Student: The target is the ZP domain of human endoglin: CADDAMTLVLKKELVAHLKCTITGLTFWDPSCEAEDRGDKFVLRSAYSSCGMQVSASMISNEAVVNILSSSSPQRKKVHCLNMDSLSFQLGLYLSPHFLQASNTIEPGQQSFVQVRVSPSVSEFLLQLDSCHLDLGPEGGTVELIQGRAAKGNCVSLLSPSPEGDPRFSFL

The starting minibinder is: MKRKIYEGKDSRVYVEQDDDNNLILTRELDLSNGSRISVVAYLLGKPDSIFFLFNGKESEIFR

The predicted pose of the binder on its target:
Amino acid sequence: CADDAMTLVLKKELVAHLKCTITGLTFWDPSCEAEDRGDKFVLRSAYSSCGMQVSASMISNEAVVNILSSSSPQRKKVHCLNMDSLSFQLGLYLSPHFLQASNTIEPGQQSFVQVRVSPSVSEFLLQLDSCHLDLGPEGGTVELIQGRAAKGNCVSLLSPSPEGDPRFSFL
Amino acid sequence: MKRKIYEGKDSRVYVEQDDDNNLILTRELDLSNGSRISVVAYLLGKPDSIFFLFNGKESEIFR
Repeated sequence: CADDAMTLVLKKELVAHLKCTITGLTFWDPSCEAEDRGDKFVLRSAYSSCGMQVSASMISNEAVVNILSSSSPQRKKVHCLNMDSLSFQLGLYLSPHFLQASNTIEPGQQSFVQVRVSPSVSEFLLQLDSCHLDLGPEGGTVELIQGRAAKGNCVSLLSPSPEGDPRFSFL
Repeated sequence: MKRKIYEGKDSRVYVEQDDDNNLILTRELDLSNGSRISVVAYLLGKPDSIFFLFNGKESEIFR
């Protein structure tokens, strides 16, 4: 995605082994057709055209792939996210209710963590992958979550918030 | 390649797109005692959806 247009590329070599012949590529509006460049299809449109759905943070459309031997075209929703409006938030809390934020951790007391991405869009899921705590020069690094899994008995993965935001606690 | 999208007094946020066009978000938060917590999360599209960043290169719709 560029500042003024969405450009989608479908390389024919990526589908060659699937024994399918691609006959065309369009946006949701079938009048907006890709150019066949020989080794690839290139589909480009300004954001004011071809049925683009535009908001402050995201531009959306649908890619429609027509296949010679099929009456059912393959469809994929395509979203372009504006990095300037994307926010990834990390909240540290003192209680399991996630009500009182903190900027400290205390040894021997549980800490509660929630992460959130804004804007929230139903087409995506936020999945927690890893977390570590650097305790400073003399304290070293503690892995709290690695590979989506809590490390050790002192870290617990919690139920997400009602909005689906991942949560965990640690000692 | 990681790209910083936020720089605050105590925290930084980075974004990166992997080879499968998933977005990888990293948040570093400096705590008042000198510790730092760092979290990495994936922003995953539903099976019928693909996400791209603005000002990215050309996008492949089937990977």

All structures and binding outcomes here are computed predictions, and none has been measured.

What happens when the first trial swaps the binder's leucine 25 to tryptophan, valine 40 to methionine and phenylalanine 52 to methionine?

Tutor: Predicted binding hardly changes, so the starting design stays. Trp25 reaches the target's Met83 and Leu86, but binder Ile5 loses those same partners. Met40 adds contact with target Asp129, while Met52 leaves target Val78 for Cys1, Met6 and Leu8. The gains and losses may cancel.

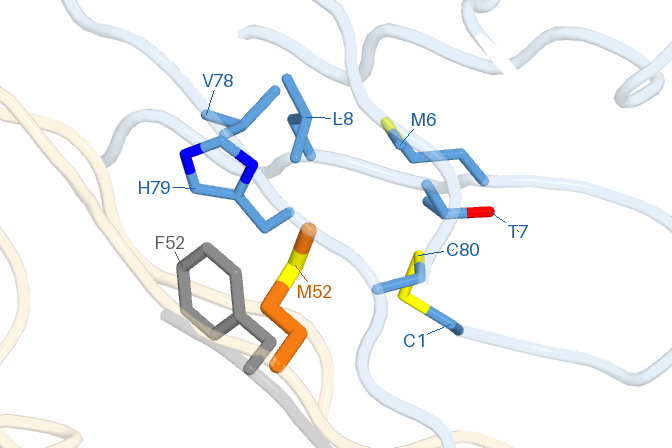
Phenylalanine 52 to methionine near target Cys1, Met6, Leu8 and Val78, with the old side chain gray, the new one orange and target residues blue. These views use one predicted model apiece and draw its polar contacts as dashes; some don't hold up in repeat predictions, and the text doesn't count them.

Student: What about leucine 23 to tryptophan, arginine 36 to tyrosine, lysine 46 to asparagine and phenylalanine 54 to isoleucine?

Tutor: This set is predicted to diminish binding and is dropped. Ile54 loses the ring's contacts with target Tyr47, Ile59 and Cys80, and Asn46 loses a hydrogen bond to target Ser122. Trp23 finds no lasting partner, though Tyr36 adds a hydrogen bond to target Asp134. No single swap can be blamed.

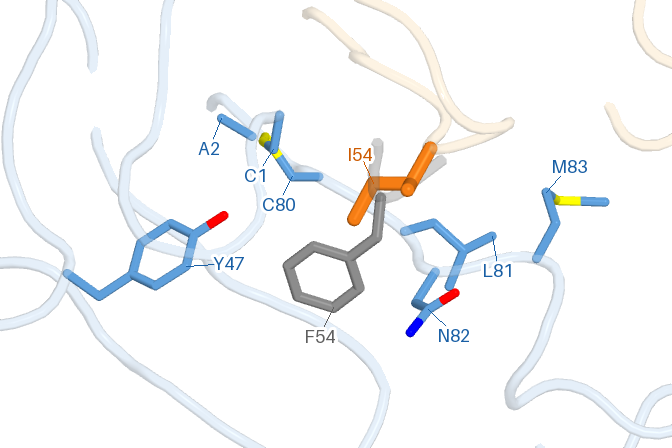
Phenylalanine 54 to isoleucine near target Cys1, Tyr47, Cys80 and Asn82.

Student: And phenylalanine 52 to alanine alone?

Tutor: It leaves predicted binding about the same and is not kept. Contact with target Val78 disappears, but the backbone hydrogen bonds to His79 and Leu81 survive. That suggests strand pairing matters more here than the ring.

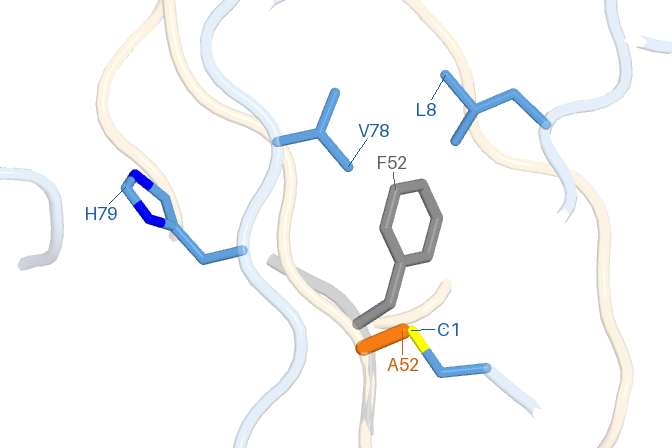
Phenylalanine 52 to alanine near target Leu8, Val78 and His79.

Student: How do lysine 46 to alanine and phenylalanine 51 to leucine fare?

Tutor: Binding is predicted to hold steady, so neither is adopted. Ala46 gives up target Ser122 but retains its backbone bond to Glu123. Leu51 still lies against target His79 and Phe124, so a smaller hydrophobic side chain seems sufficient there.

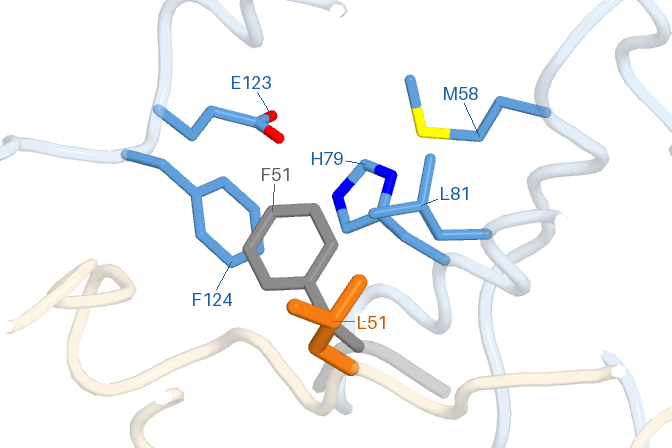
Phenylalanine 51 to leucine near target His79, Glu123 and Phe124.

Student: What comes of serine 35 to threonine, leucine 44 to tryptophan, glycine 45 to histidine and serine 59 to valine?

Tutor: There is no clear change in predicted binding, and the start remains the best design so far. On the target, Thr35 settles against Leu133 and Leu135, Trp44 reaches Arg148, His45 meets Phe124, and Val59 adds Thr7 and Leu8. Losses elsewhere, including binder Ala41 against target Leu126, may offset these additions.

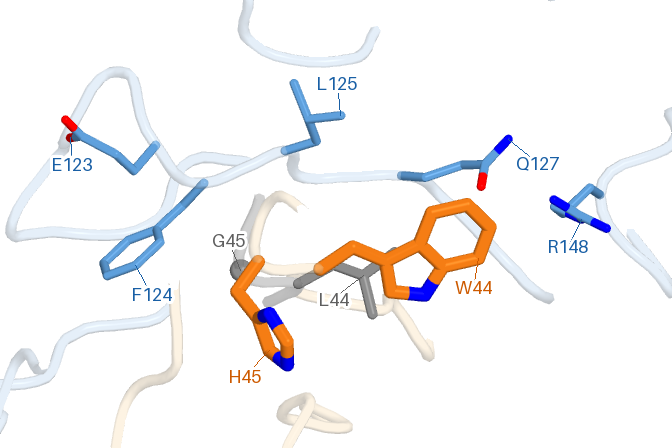
Leucine 44 to tryptophan and glycine 45 to histidine near target Phe124, Gln127 and Arg148.

Student: Next are valine 39 to alanine, phenylalanine 52 to serine and phenylalanine 54 to lysine. What happens?

Tutor: Together they are predicted to boost binding, and all are carried forward. Ala39 keeps target Cys131 but loses Leu90 and Val115, and Ser52 loses target Val78. Lys54 exchanges the ring's packing around target Tyr47 for contact with Asp3. A positive charge may suit that acidic neighbor, but the mostly reduced contacts do not readily explain the gain.

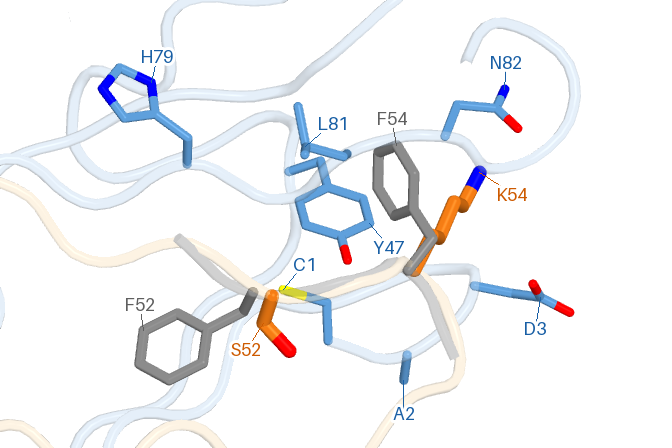
Phenylalanine 54 to lysine and phenylalanine 52 to serine near target Asp3, Tyr47, His79 and Leu81.

Student: On that design, what do serine 35 to alanine and glutamate 58 to serine do?

Tutor: The pair is predicted to diminish binding, so it is discarded. Ala35 touches target Leu135 just as serine did. Glu58, however, rested against target Thr7 and Val9, whereas Ser58 only grazes Cys1 and Thr7. Losing that longer side chain is a plausible cause.

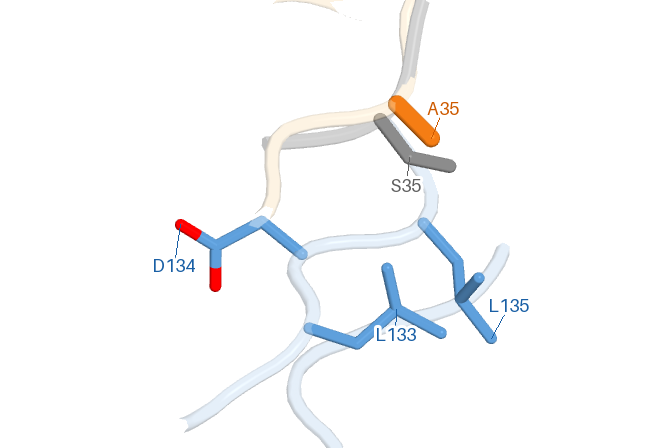
Serine 35 to alanine near target Leu133, Asp134 and Leu135.

Student: And aspartate 19 to glutamate with serine 49 to valine?

Tutor: This trial is predicted to boost binding and becomes the best design so far. Binder position 19 has no stable contact either way. Val49 keeps target Glu123 and adds Phe124, while binder Asp48 gains a salt bridge to target Lys76. Valine suits strands and aromatic neighbors, which may explain the gain, though the swaps are not separated.

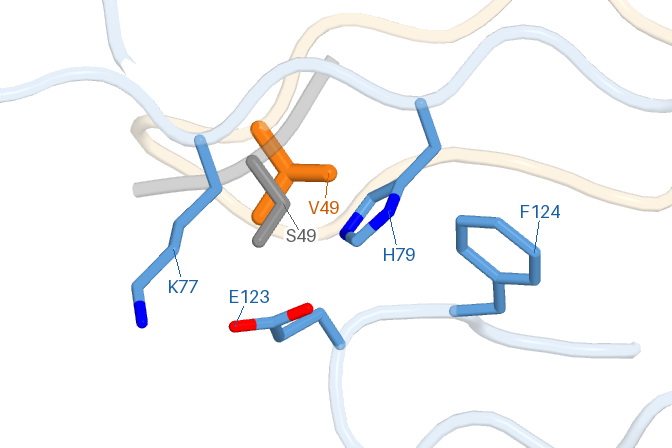
Serine 49 to valine near target Glu123 and Phe124.

Student: What does serine 59 to valine do by itself?

Tutor: It is predicted to boost binding slightly, and it stays. Val59 preserves the backbone bond to target Val9, adds one to Thr7 and nestles against Leu8. Its branched, nonpolar side chain probably steadies this pairing. The accompanying swaps may have masked so small a benefit earlier.

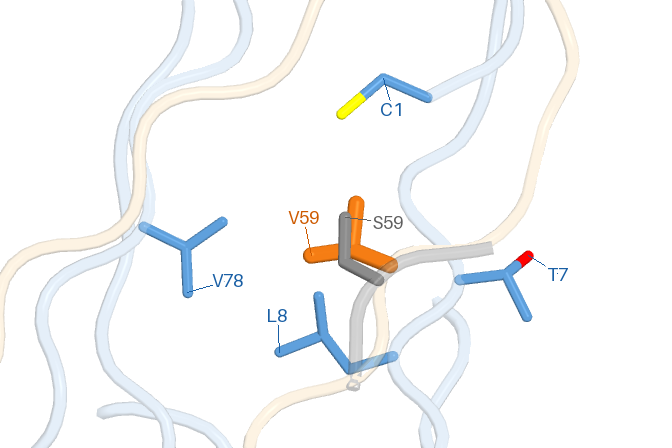
Serine 59 to valine near target Thr7, Leu8 and Val78.

Student: How about tyrosine 42 to arginine and isoleucine 61 to tryptophan?

Tutor: Predicted binding is much the same, so both are left behind. Arg42 forms a salt bridge with target Asp129, which tyrosine merely touched, but also approaches the target's positive Arg148, so attraction and repulsion may balance. Trp61 trades target Leu8 and Leu25 for the similarly hydrophobic Leu10 and Val65.

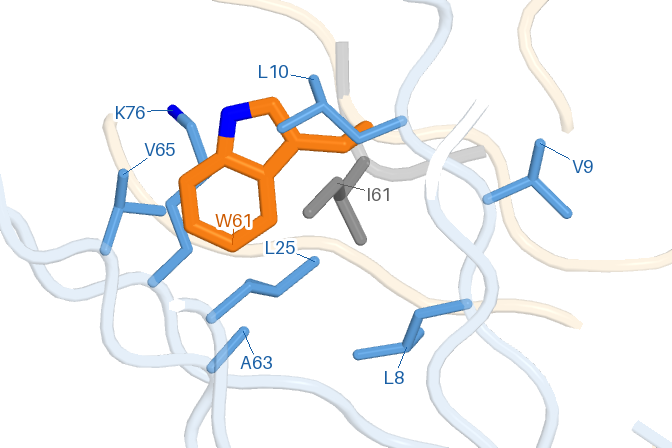
Isoleucine 61 to tryptophan near target Leu8, Leu10, Ala63 and Val65.

Student: And isoleucine 61 to leucine?

Tutor: That makes little difference to predicted binding, and isoleucine stays. Leu61 still meets target Leu8, Leu25 and Ala63 and keeps the backbone bond to Val9. This patch appears to accept several hydrophobic shapes.

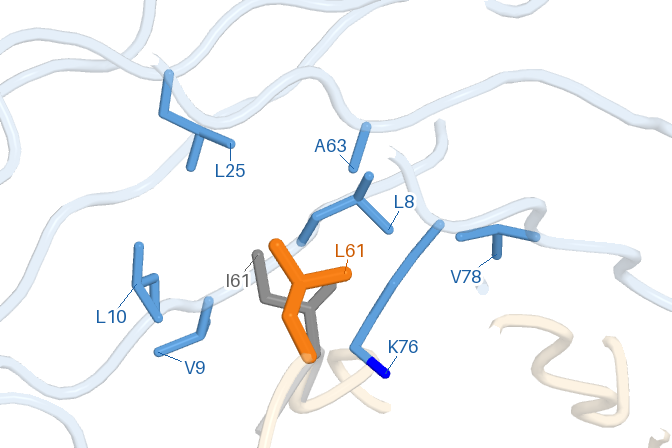
Isoleucine 61 to leucine near target Leu8, Leu25 and Ala63.

Student: What follows from leucine 25 to valine, serine 38 to tryptophan and tyrosine 42 to asparagine?

Tutor: These swaps are predicted to diminish binding and are not kept. The shorter Val25 holds target Phe88 but loses Leu86 and Val117, and Asn42 no longer leans on target Asp129. Trp38 adds target Asp134 and Thr141, apparently without making up for the lost packing.

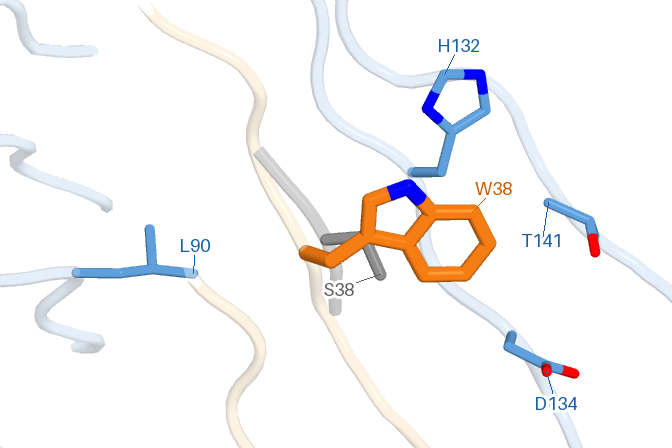
Serine 38 to tryptophan near target His132, Asp134 and Thr141.

Student: What about serine 35 to isoleucine, arginine 36 to leucine and lysine 54 to valine?

Tutor: Predicted binding stays level, so the best design so far stands. Ile35 adds target Ile105 and Leu133, and Leu36 rests against target Asp134. Val54 leaves target Asp3 and its surroundings for Cys80 and Asn82, keeping the backbone bond to Leu81. Either lysine is dispensable there or the other swaps compensate.

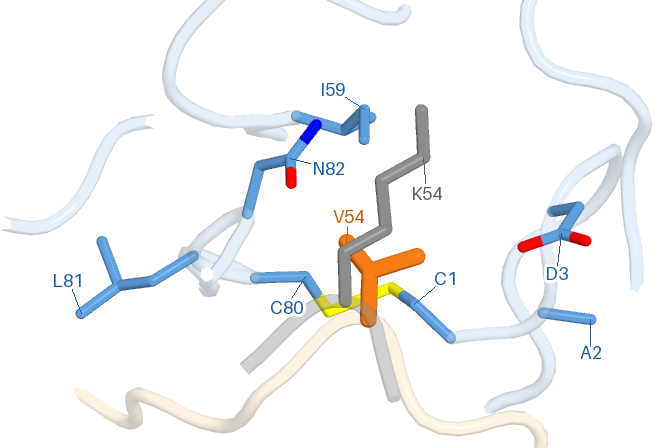
Lysine 54 to valine near target Asp3, Cys80 and Asn82.

Student: How do leucine 29 to glutamine, asparagine 33 to aspartate, isoleucine 50 to phenylalanine and phenylalanine 51 to leucine turn out?

Tutor: The combination is predicted to boost binding and is carried forward. Binder positions 29 and 33 previously only brushed the target. Now Gln29 hydrogen bonds to the backbone of target Leu90, and Asp33 to that of target Ile105. Phe50 keeps its strand pairing but loses target Val78, and Leu51 loses target Glu123. The new polar bonds are a likely explanation, though no trial isolates them.

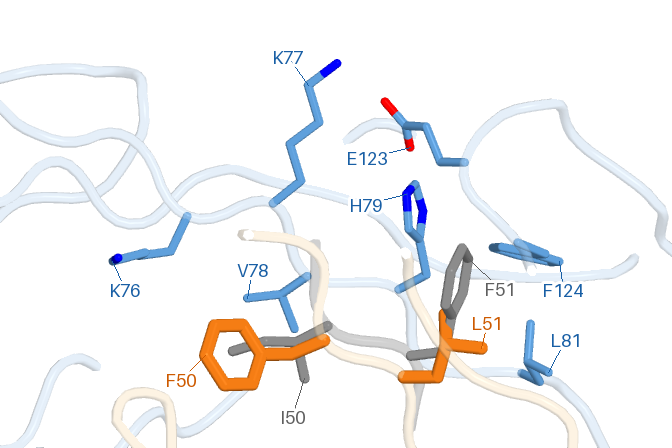
Isoleucine 50 to phenylalanine and phenylalanine 51 to leucine near target Lys76, Val78, His79 and Phe124.

Student: And alanine 39 back to valine?

Tutor: No real shift in binding is predicted, so alanine remains. Val39 regains target Leu90, while binder Gln29 loses its hold on that residue, hinting that they compete for it.

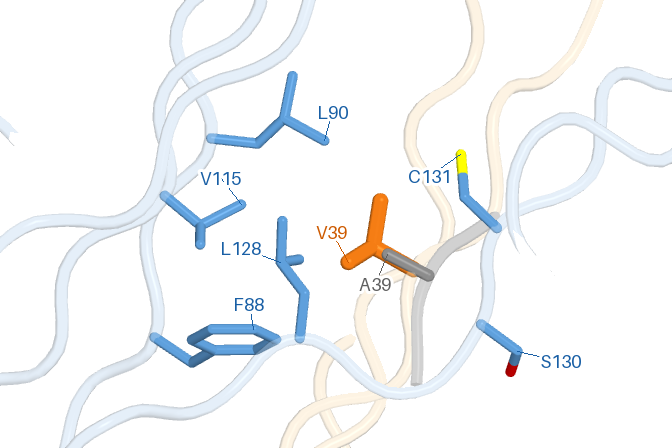
Alanine 39 to valine near target Leu90, Val115 and Cys131.

Student: Which design is best overall?

Tutor: The one carrying Glu19, Gln29, Asp33, Ala39, Val49, Phe50, Leu51, Ser52, Lys54 and Val59. Together, these swaps are predicted to boost binding greatly over the start. Its sequence is: MKRKIYEGKDSRVYVEQDEDNNLILTREQDLSDGSRISAVAYLLGKPDVFLSLKNGKEVEIFR

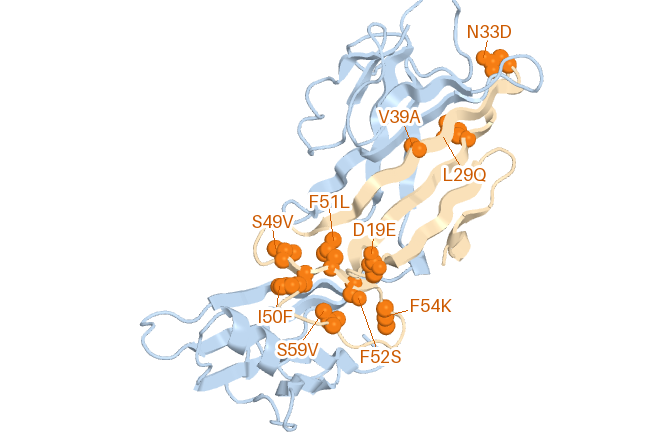
The final complex, with the target pale blue, the binder pale orange and side chains that differ from the start as orange spheres.

Student: So what does this target want from a binder?

Tutor: The predictions favor extensive backbone pairing. Binder residues 36 to 46 follow the target from Asp134 to Glu123, residues 48 to 54 pair with target Lys77 to Leu81, and the binder's tail bonds to target Cys1, Thr7 and Val9.

Around that framework, they favor hydrophobic side chains: Leu25 against target Leu86, Phe88 and Val117, valine at 49 near target Glu123 and Phe124, and valine at 59 against target Leu8. Binder positions 51 and 61 accept different nonpolar shapes, while 39 and 52 can be small. Polar groups that reach the target's backbone, like Gln29 and Asp33, also appear useful, although their support comes from combined swaps.

The predictions caution against shortening binder Leu25, Tyr42 or Glu58, and against the combination that put tryptophan at 23 and asparagine at 46, again on grouped evidence. They give no reason to add bulk just for more contact, since no trial introducing tryptophan improves predicted binding.